# Reading a nanobody interface with a NUDIX hydrolase

Target, a Streptomyces NUDIX hydrolase or one domain of it: MTSVWLPPEEYLATLPKATMYGCLFFTDSEGRPLQLRSSVDPGLWQFPGGNTDPGETPWQTAVRETREETGIVFTGRPRLLATHFLPPGGVWTVSKVGFVFDGGTLTDEELSRIVLDPAEHCEWQVRSMEGWAPALGTATWERLAAVNAARATGVPAYLETTFEVCM

Starting nanobody: QVQLQESGGGLVQAGGSLRLSCAASGSRKPFFLMGWYRQAPGKQRELVAAIFIDGTADYANSVKGRFTISRDNAANTVYLQMNSLKPEDTAVYYCNVEYDLMGEPLKSYWGQGTQVTVSS

Predicted complex (target, then binder):
């Protein structure tokens, strides 16, 4: 029988890898989703959130990144709206697993207090779902629609980006 | 919008040196990955060197020991120091940068390319 024990570093290198992201889905009092416009890719609108730091849960990431990107301090409990699997897009990446949590409703006062980090985002908006549809690519629209529906139904969505879409 | 400005290419005799630079504008955030690719006539584009945000670098075997990649995160600029150049290094060199955006594949940007010609 051949021994297969490895030093921890070598063993960990053999395992499948994924990174994670966490974000919060907010609406205004009329149920209109909040999204932030990426400074890096101005055609991309995103929920407040980001990629996890070492040692963070996706929930901790969602709360931390939301505060950093908007100034919003979320104090509620984690309520999952969607999970998202993104396979590697090339040789430099691993899979991503995303978590979209319910941020609830923002008042007009809370919205007026948003302060963006311009390195990350150049603009924020709330729009009806009809207003968002023409601004989003197919995959981004599908994620928004699924997340919005999950809030109404109470049934979290599972989403995947396929290899053909990524490649 | 991210834009890439390459410089430093040109004609050099074998054994000589060149330093390529690629400055990114349109974003203040450091890139997850910066690198150089090259394409000779009739060949496929190949990786030359890449450097991650933490400074970890990777090199094609054909250039190890001769080329050095480095980056300046504050200036959003990547450099390729090319020493001991050979005629086989002749190619168009392309700057490539990538962001790791939440919920998206790596977002890749390419420069227009700069010609490097190594005469015998």
């Amino acid at each position: 029988m051949t021994s297969v024990w490895l030093p921890p570093e070598e063993y960990l290198a053999t395992l499948p890898k994924a990174t994670m992201y966490g974000c919060l889905f907010f609406t205004d009092s009329e149920g209109r989703p909040l999204q932030l416009r990426s400074s890096v890719d101005p055609g991309l609108w995103q929920f407040p959130g980001g990629n996890t730091d070492p040692g963070e849960t996706p929930w901790q990431t969602a709360v931390r990144e939301t505060r950093e990107e908007t100034g919003i301090v979320f104090t509620g409990r984690p309520r999952l709206l969607a999970t998202h699997f993104l396979p590697p897009g090339g040789v430099w990446t691993v899979s991503k697993v995303g978590f979209v949590f319910d941020g609830g409703t923002l008042t007009d006062e809370e919205l007026s207090r948003i302060v963006l980090d311009p390195a990350e985002h150049c603009e924020w908006q709330v729009r009806s779902m009809e207003g968002w549809a023409p601004a989003l690519g197919t995959a981004t629209w599908e994620r928004l629609a699924a997340v919005n529906a999950a809030r109404a139904t109470g049934v979290p969505a599972y989403l995947e980006t396929t290899f053909e879409v990524c490649m | 919008q991210v834009q890439l400005q390459e410089s430093g290419g040109g004609l050099v005799q074998a054994g000589g040196s060149l330093r390529l630079s690629c400055a990114a504008s349109g974003s203040r955030k450091p890139f997850f990955l910066m690198g150089w690719y090259r394409q000779a006539p009739g060949k496929q584009r190949e990786l030359v060197a890449a450097i991650f945000i933490d400074g970890t670098a990777d090199y094609a075997n054909s250039v190890k020991g001769r080329f050095t990649i480095s980056r300046d995160n504050a200036a959003n600029t990547v450099y390729l120091q090319m020493n001991s150049l050979k005629p086989e290094d002749t190619a168009v060199y392309y700057c490539n940068v990538e962001y790791d955006l939440m919920g998206e594949p790596l977002k890749s940007y390419w420069g227009q390319g700069t010609q490097v010609t190594v005469s015998s």

The binder's CDR3 loop lies against target strands bearing Tyr21, Gln46, Asn51 and Lys96. Nearby are the target's Val40 and Trp92 loops and a helix carrying Arg143. Numbering is sequential along each chain, with no antibody scheme.

All structures here are modelled, and every verdict on binding is a prediction drawn from them, not a measurement. Each design makes one swap in the current lead, initially the starting nanobody, and is compared with it.

## The CDR3 core

Problem: Binder Tyr99 rests against target Val40. What happens with arginine in its place?

Solution: The swap is computed to be strongly unfavorable. Arginine still touches Val40 and binder Phe32 reaches target Val94, but binder Asp100 loses its hydrogen bond to target Asn51. A flexible, charged side chain may support the loop less well than a ring.

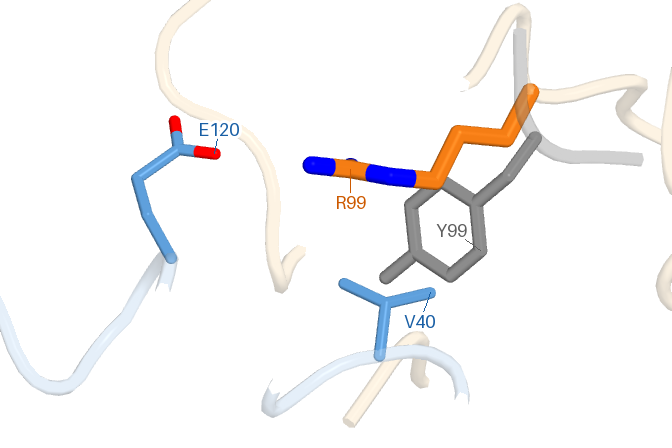
Arginine in place of Tyr99 near target Val40 and Glu120, with the old side chain gray, the new one orange and target residues blue. Only one of the repeated predictions is pictured each time, with dashes for its possible hydrogen bonds; only those that persist from model to model count as bonds in the text.

Problem: Binder Glu104 touches target Leu44, hydrogen-bonds through backbone to Lys96 and forms a salt bridge with Arg143. How does aspartate fare there?

Solution: It is heavily disfavored by the calculation. The pose shifts, aspartate only grazes target Leu44 and Thr140, and binder Asp100 and Leu101 lose their bonds to Lys96. The shorter acid probably cannot reach Arg143.

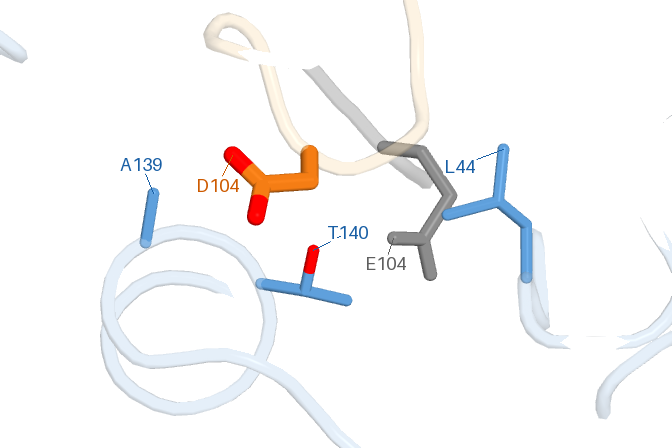
Aspartate in place of Glu104 near target Leu44, Ala139 and Thr140, with the old binder overlaid on the new pose.

Problem: Binder Asp100 hydrogen-bonds to target Asn51 and pairs with the charge of Lys96. What does phenylalanine do in its place?

Solution: The change is computed to be very unfavorable. No reliable pose emerges, so its contacts are unknown. A bulky nonpolar ring presumably cannot satisfy these polar partners.

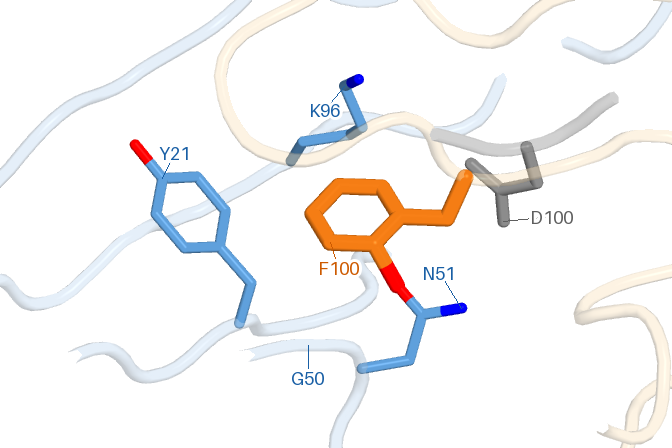
Phenylalanine in place of Asp100, with target Tyr21, Gly50, Asn51 and Lys96.

Problem: What follows from leucine in place of binder Glu104, the partner of target Leu44, Lys96 and Arg143?

Solution: The calculation strongly disfavors it. Leucine sits against target Leu44 and Thr140, but the salt bridge and backbone bond are gone. Hydrophobic contact appears to be a poor substitute.

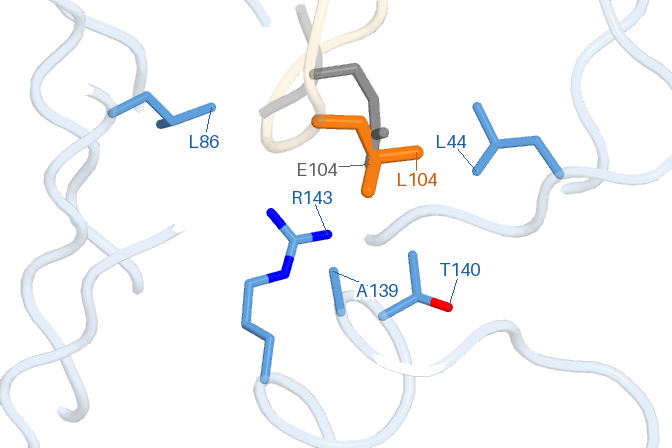
Leucine in place of Glu104, with target Leu44, Thr140 and Arg143.

Problem: Glutamine has glutamate's length without its charge. How does it do in place of binder Glu104, opposite target Arg143?

Solution: It is computed to be unfavorable, though less so than aspartate or leucine. The Leu44 contact and Lys96 bond survive, while the salt bridge does not. Both reach and charge seem to count.

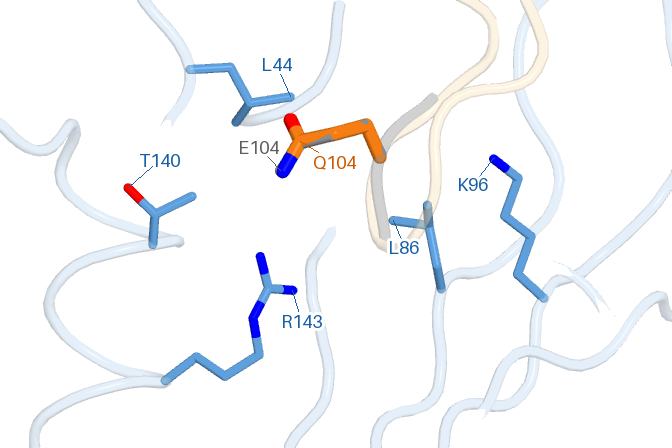
Glutamine in place of Glu104, with target Leu44, Lys96 and Arg143.

## The Val40 and Trp92 loops

Problem: Binder Tyr109 hydrogen-bonds to the backbone of target Val40. What is the effect of histidine in its place?

Solution: The swap is favored by the calculation, and this design becomes the current lead. Histidine makes no lasting target contact, but binder Val2 gains a backbone-to-backbone hydrogen bond with Val40, and binder Phe52 meets target Val91. The smaller ring may let the binder's N-terminus approach.

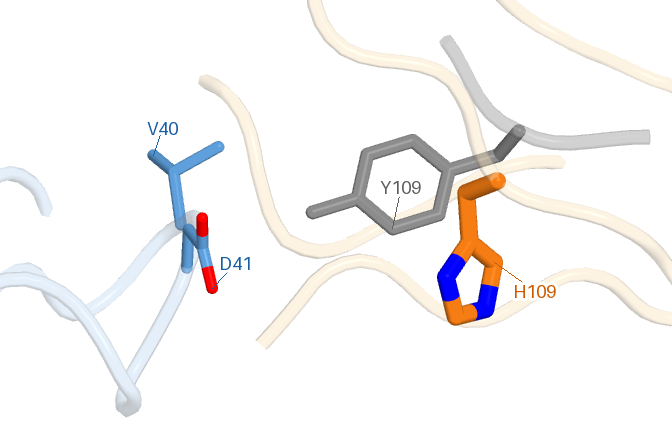
Histidine in place of Tyr109, with target Val40 and Asp41.

Problem: Binder Leu106 lies against target Trp92. How does the current lead respond to phenylalanine there?

Solution: The result is computed to be strongly unfavorable. The pose shifts and the ring meets target Val94 and Lys96 instead. Binder Arg28 and Lys29 gain contacts, but the N-terminus lets go of target Ser39, Val40 and Pro42. The ring may be too bulky for this seat.

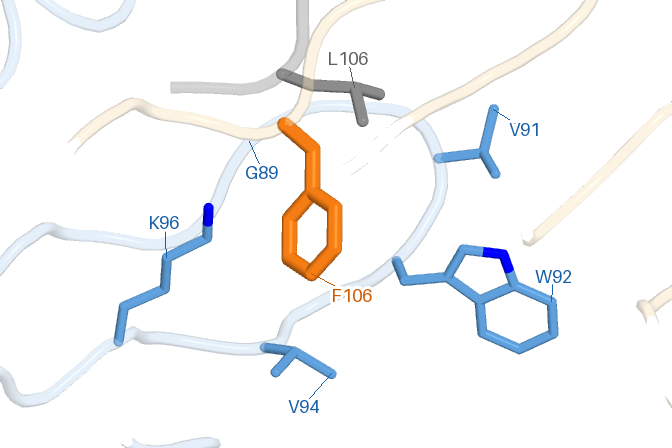
Phenylalanine in place of Leu106, with target Trp92, Val94 and Lys96.

Problem: Phenylalanine in place of binder Tyr99 removes only a hydroxyl from the ring that touches target Val40. What is the outcome?

Solution: It is disfavored by a wide margin. The ring still touches Val40, but binder Gln1 and Val2 lose their backbone bonds to that loop. Since arginine also keeps the Val40 contact, tyrosine probably does more, perhaps positioning its neighbors.

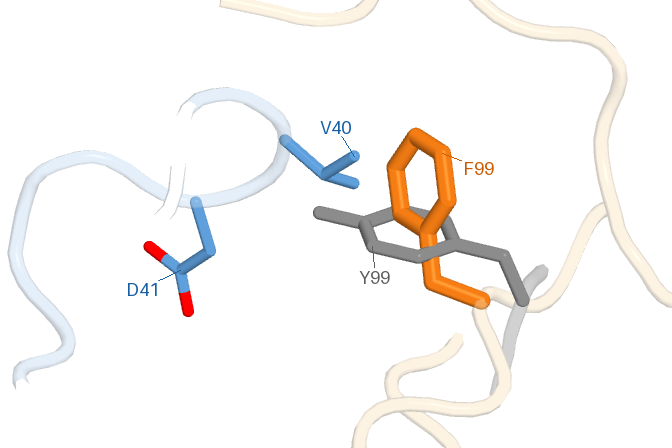
Phenylalanine in place of Tyr99, with target Val40 and Asp41.

## Around Arg143 and Tyr21

Problem: With His109 present, binder Glu104 still engages target Leu44, Lys96 and Arg143. How does aspartate fare in this setting?

Solution: It is again computed to be very unfavorable. The binder adopts a different pose, with aspartate against target Phe163. Glutamate's reach appears to help fix the docking.

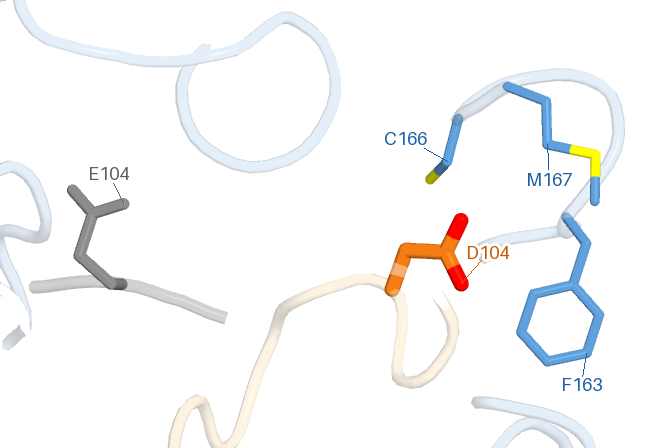
Aspartate in place of Glu104 near target Phe163, Cys166 and Met167, with the old binder overlaid on the new pose.

Problem: Binder Gly103 only brushes target Tyr21, His84, Leu86 and Arg143. What comes of lysine in its place?

Solution: The calculation heavily disfavors it. Lysine lies along target Tyr21, Cys23 and Gln46, bonds to the backbone of Phe47 and Gly49, and forms a salt bridge with Glu69. Yet the binder's N-terminal contacts disappear, suggesting that fitting a side chain here strains the rest of the interface.

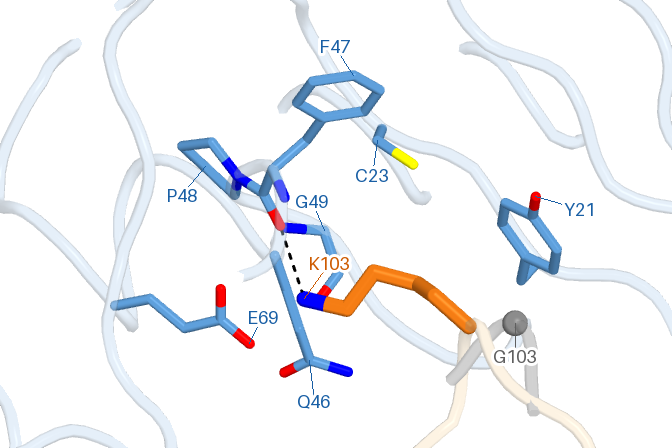
Lysine in place of Gly103, with target Tyr21, Gln46, Phe47, Gly49 and Glu69.

## CDR1, CDR2 and the center of the site

Problem: Binder Phe52, in CDR2, touches target Val91. What does leucine do there?

Solution: The swap is computed to be unfavorable. Leucine keeps no steady contact with the target, although that alone may not account for the result.

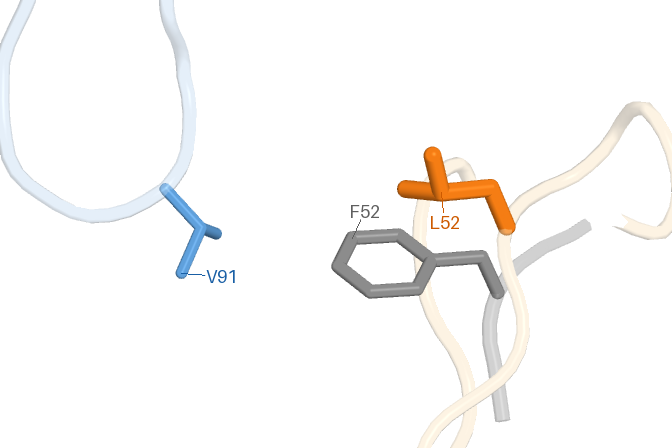
Leucine in place of Phe52, with target Val91.

Problem: Binder Gly26, in CDR1, skims target Val40. What happens with leucine in its place?

Solution: The calculation finds it about neutral, and the current lead stays. Leucine only grazes target Val40 and Ala119, so this position probably lies at the rim.

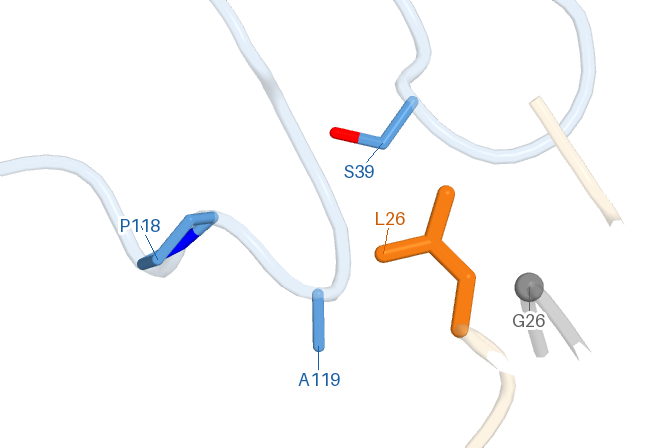
Leucine in place of Gly26, with target Ser39, Pro118 and Ala119.

Problem: Binder Leu33 rests on target Val91. How does arginine fare in its place?

Solution: It is computed to be favorable, and this design, which keeps His109, becomes the current lead. Arginine also rests on Val91, with no new salt bridge, so the contacts do not explain the gain. Its long stem may cover the valine while its charged tip stays in water.

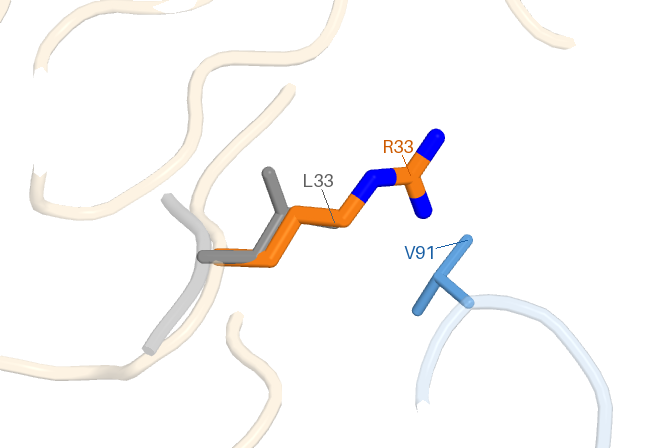
Arginine in place of Leu33, with target Val91.

Problem: What about uncharged methionine in place of binder Gly103, in light contact with target Tyr21, His84, Leu86 and Arg143?

Solution: It is disfavored by the calculation. Methionine nestles against target Tyr21, Gln46, Phe47 and Arg143, but binder Leu101 and Glu104 lose their backbone bonds to target Lys96. As with lysine, new contacts displace existing ones, so the loop may need glycine's smallness or flexibility.

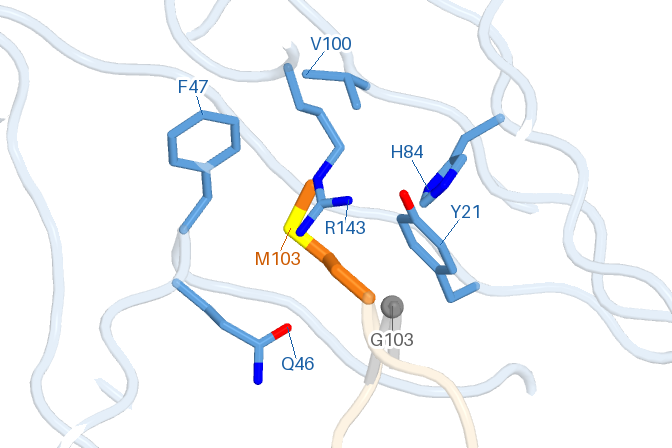
Methionine in place of Gly103, with target Tyr21, Gln46, Phe47 and Arg143.

Problem: With Arg33 present, what follows from threonine in place of binder Phe52, which touches target Val91?

Solution: The computed outcome is essentially unchanged, and the swap is not kept. Threonine loses the Val91 contact just as leucine does, so that loss cannot by itself explain leucine's penalty. Arg33 might make the ring less important, but both the background and the side chain differ.

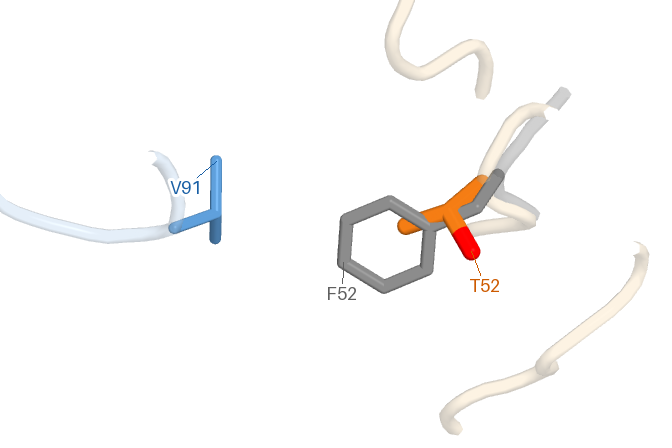
Threonine in place of Phe52, with target Val91.

Problem: Binder Ser27 touches target Val40. What does tyrosine do in its place?

Solution: It is neither favored nor disfavored, so the current lead stands. Tyrosine also touches Val40, while binder Leu101 loses contact with target Leu44. This edge seems to have room for a ring without rewarding one.

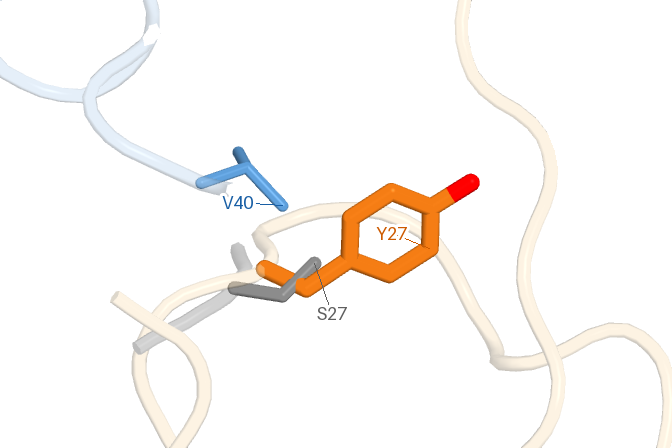
Tyrosine in place of Ser27, with target Val40.

## Beside Trp92

Problem: What is the effect of glutamate in place of binder Leu106, the neighbor of target Trp92?

Solution: It is computed to be strongly unfavorable. Glutamate touches target Thr93 instead, binder Phe32 and Phe52 leave target Val91, and binder Arg28 loses its salt bridge with target Asp117. A charge probably suits this hydrophobic patch poorly.

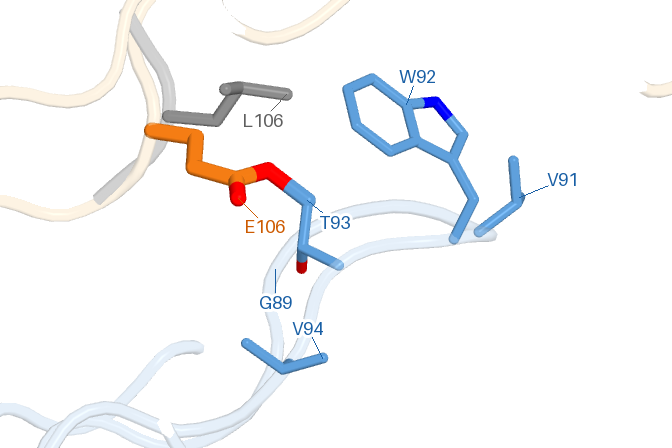
Glutamate in place of Leu106, with target Val91, Trp92 and Thr93.

Problem: With both Arg33 and His109 present, how does phenylalanine do in place of binder Leu106, against target Trp92?

Solution: The calculation again disfavors it heavily. This time the ring touches Trp92 as well as Val94 and Lys96, but binder Gln1, Val2 and Phe32 lose contacts with the target's Val40 and Trp92 loops. Touching Trp92 seems insufficient without leucine's size and shape.

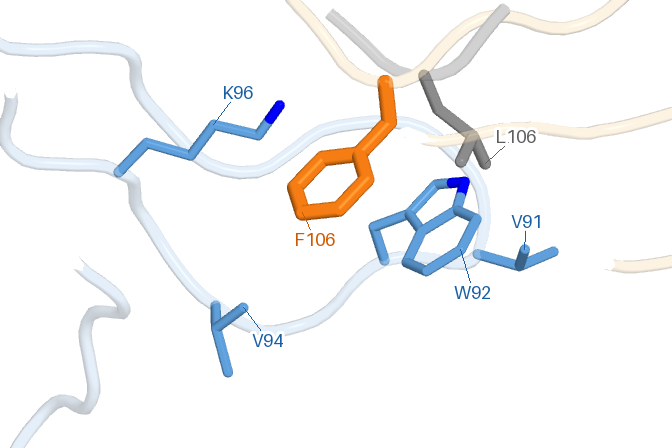
Phenylalanine in place of Leu106, with target Val91, Trp92, Val94 and Lys96.

## What this target wants

The best design carries histidine in place of Tyr109 and arginine in place of Leu33. Its modelled interface is confident, and it is computed to be far more favorable than the start.

Its sequence: QVQLQESGGGLVQAGGSLRLSCAASGSRKPFFRMGWYRQAPGKQRELVAAIFIDGTADYANSVKGRFTISRDNAANTVYLQMNSLKPEDTAVYYCNVEYDLMGEPLKSHWGQGTQVTVSS

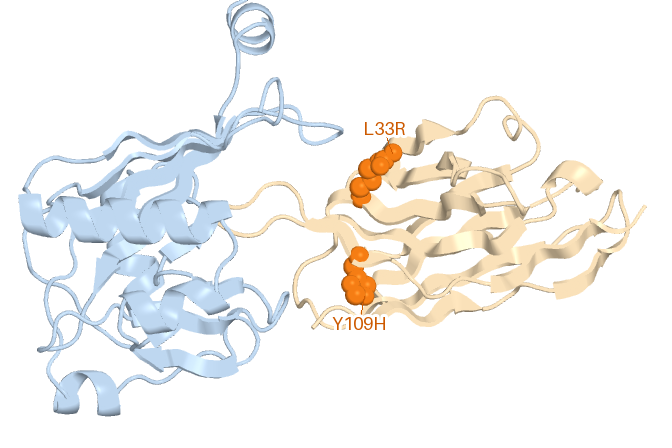
The final complex, with the target pale blue, the binder pale orange and the side chains that differ from the start as orange spheres.

The predictions favor keeping the binder's CDR3 core: tyrosine at 99 against target Val40, aspartate at 100 for Asn51 and Lys96, glycine at 103, the long acid glutamate at 104 for Arg143, and leucine at 106 against Trp92. Binder Leu101, Met102, Arg28 and Lys107 also engage the target, but no swap tests them.

At the edges, the predictions favor histidine at binder position 109, with the N-terminus bonded to the target's Val40 loop, and arginine at 33 beside Val91. Binder positions 26 and 27 tolerate the larger residues tried, while 52 gives mixed results.

They disfavor shortening or neutralizing Glu104, placing a ring at 100, a long side chain at 103, or a ring or acid at 106, and even removing the hydroxyl of Tyr99. Extra contacts at one position do not pay in these models when they loosen the binder's hold on Lys96 or the Val40 loop.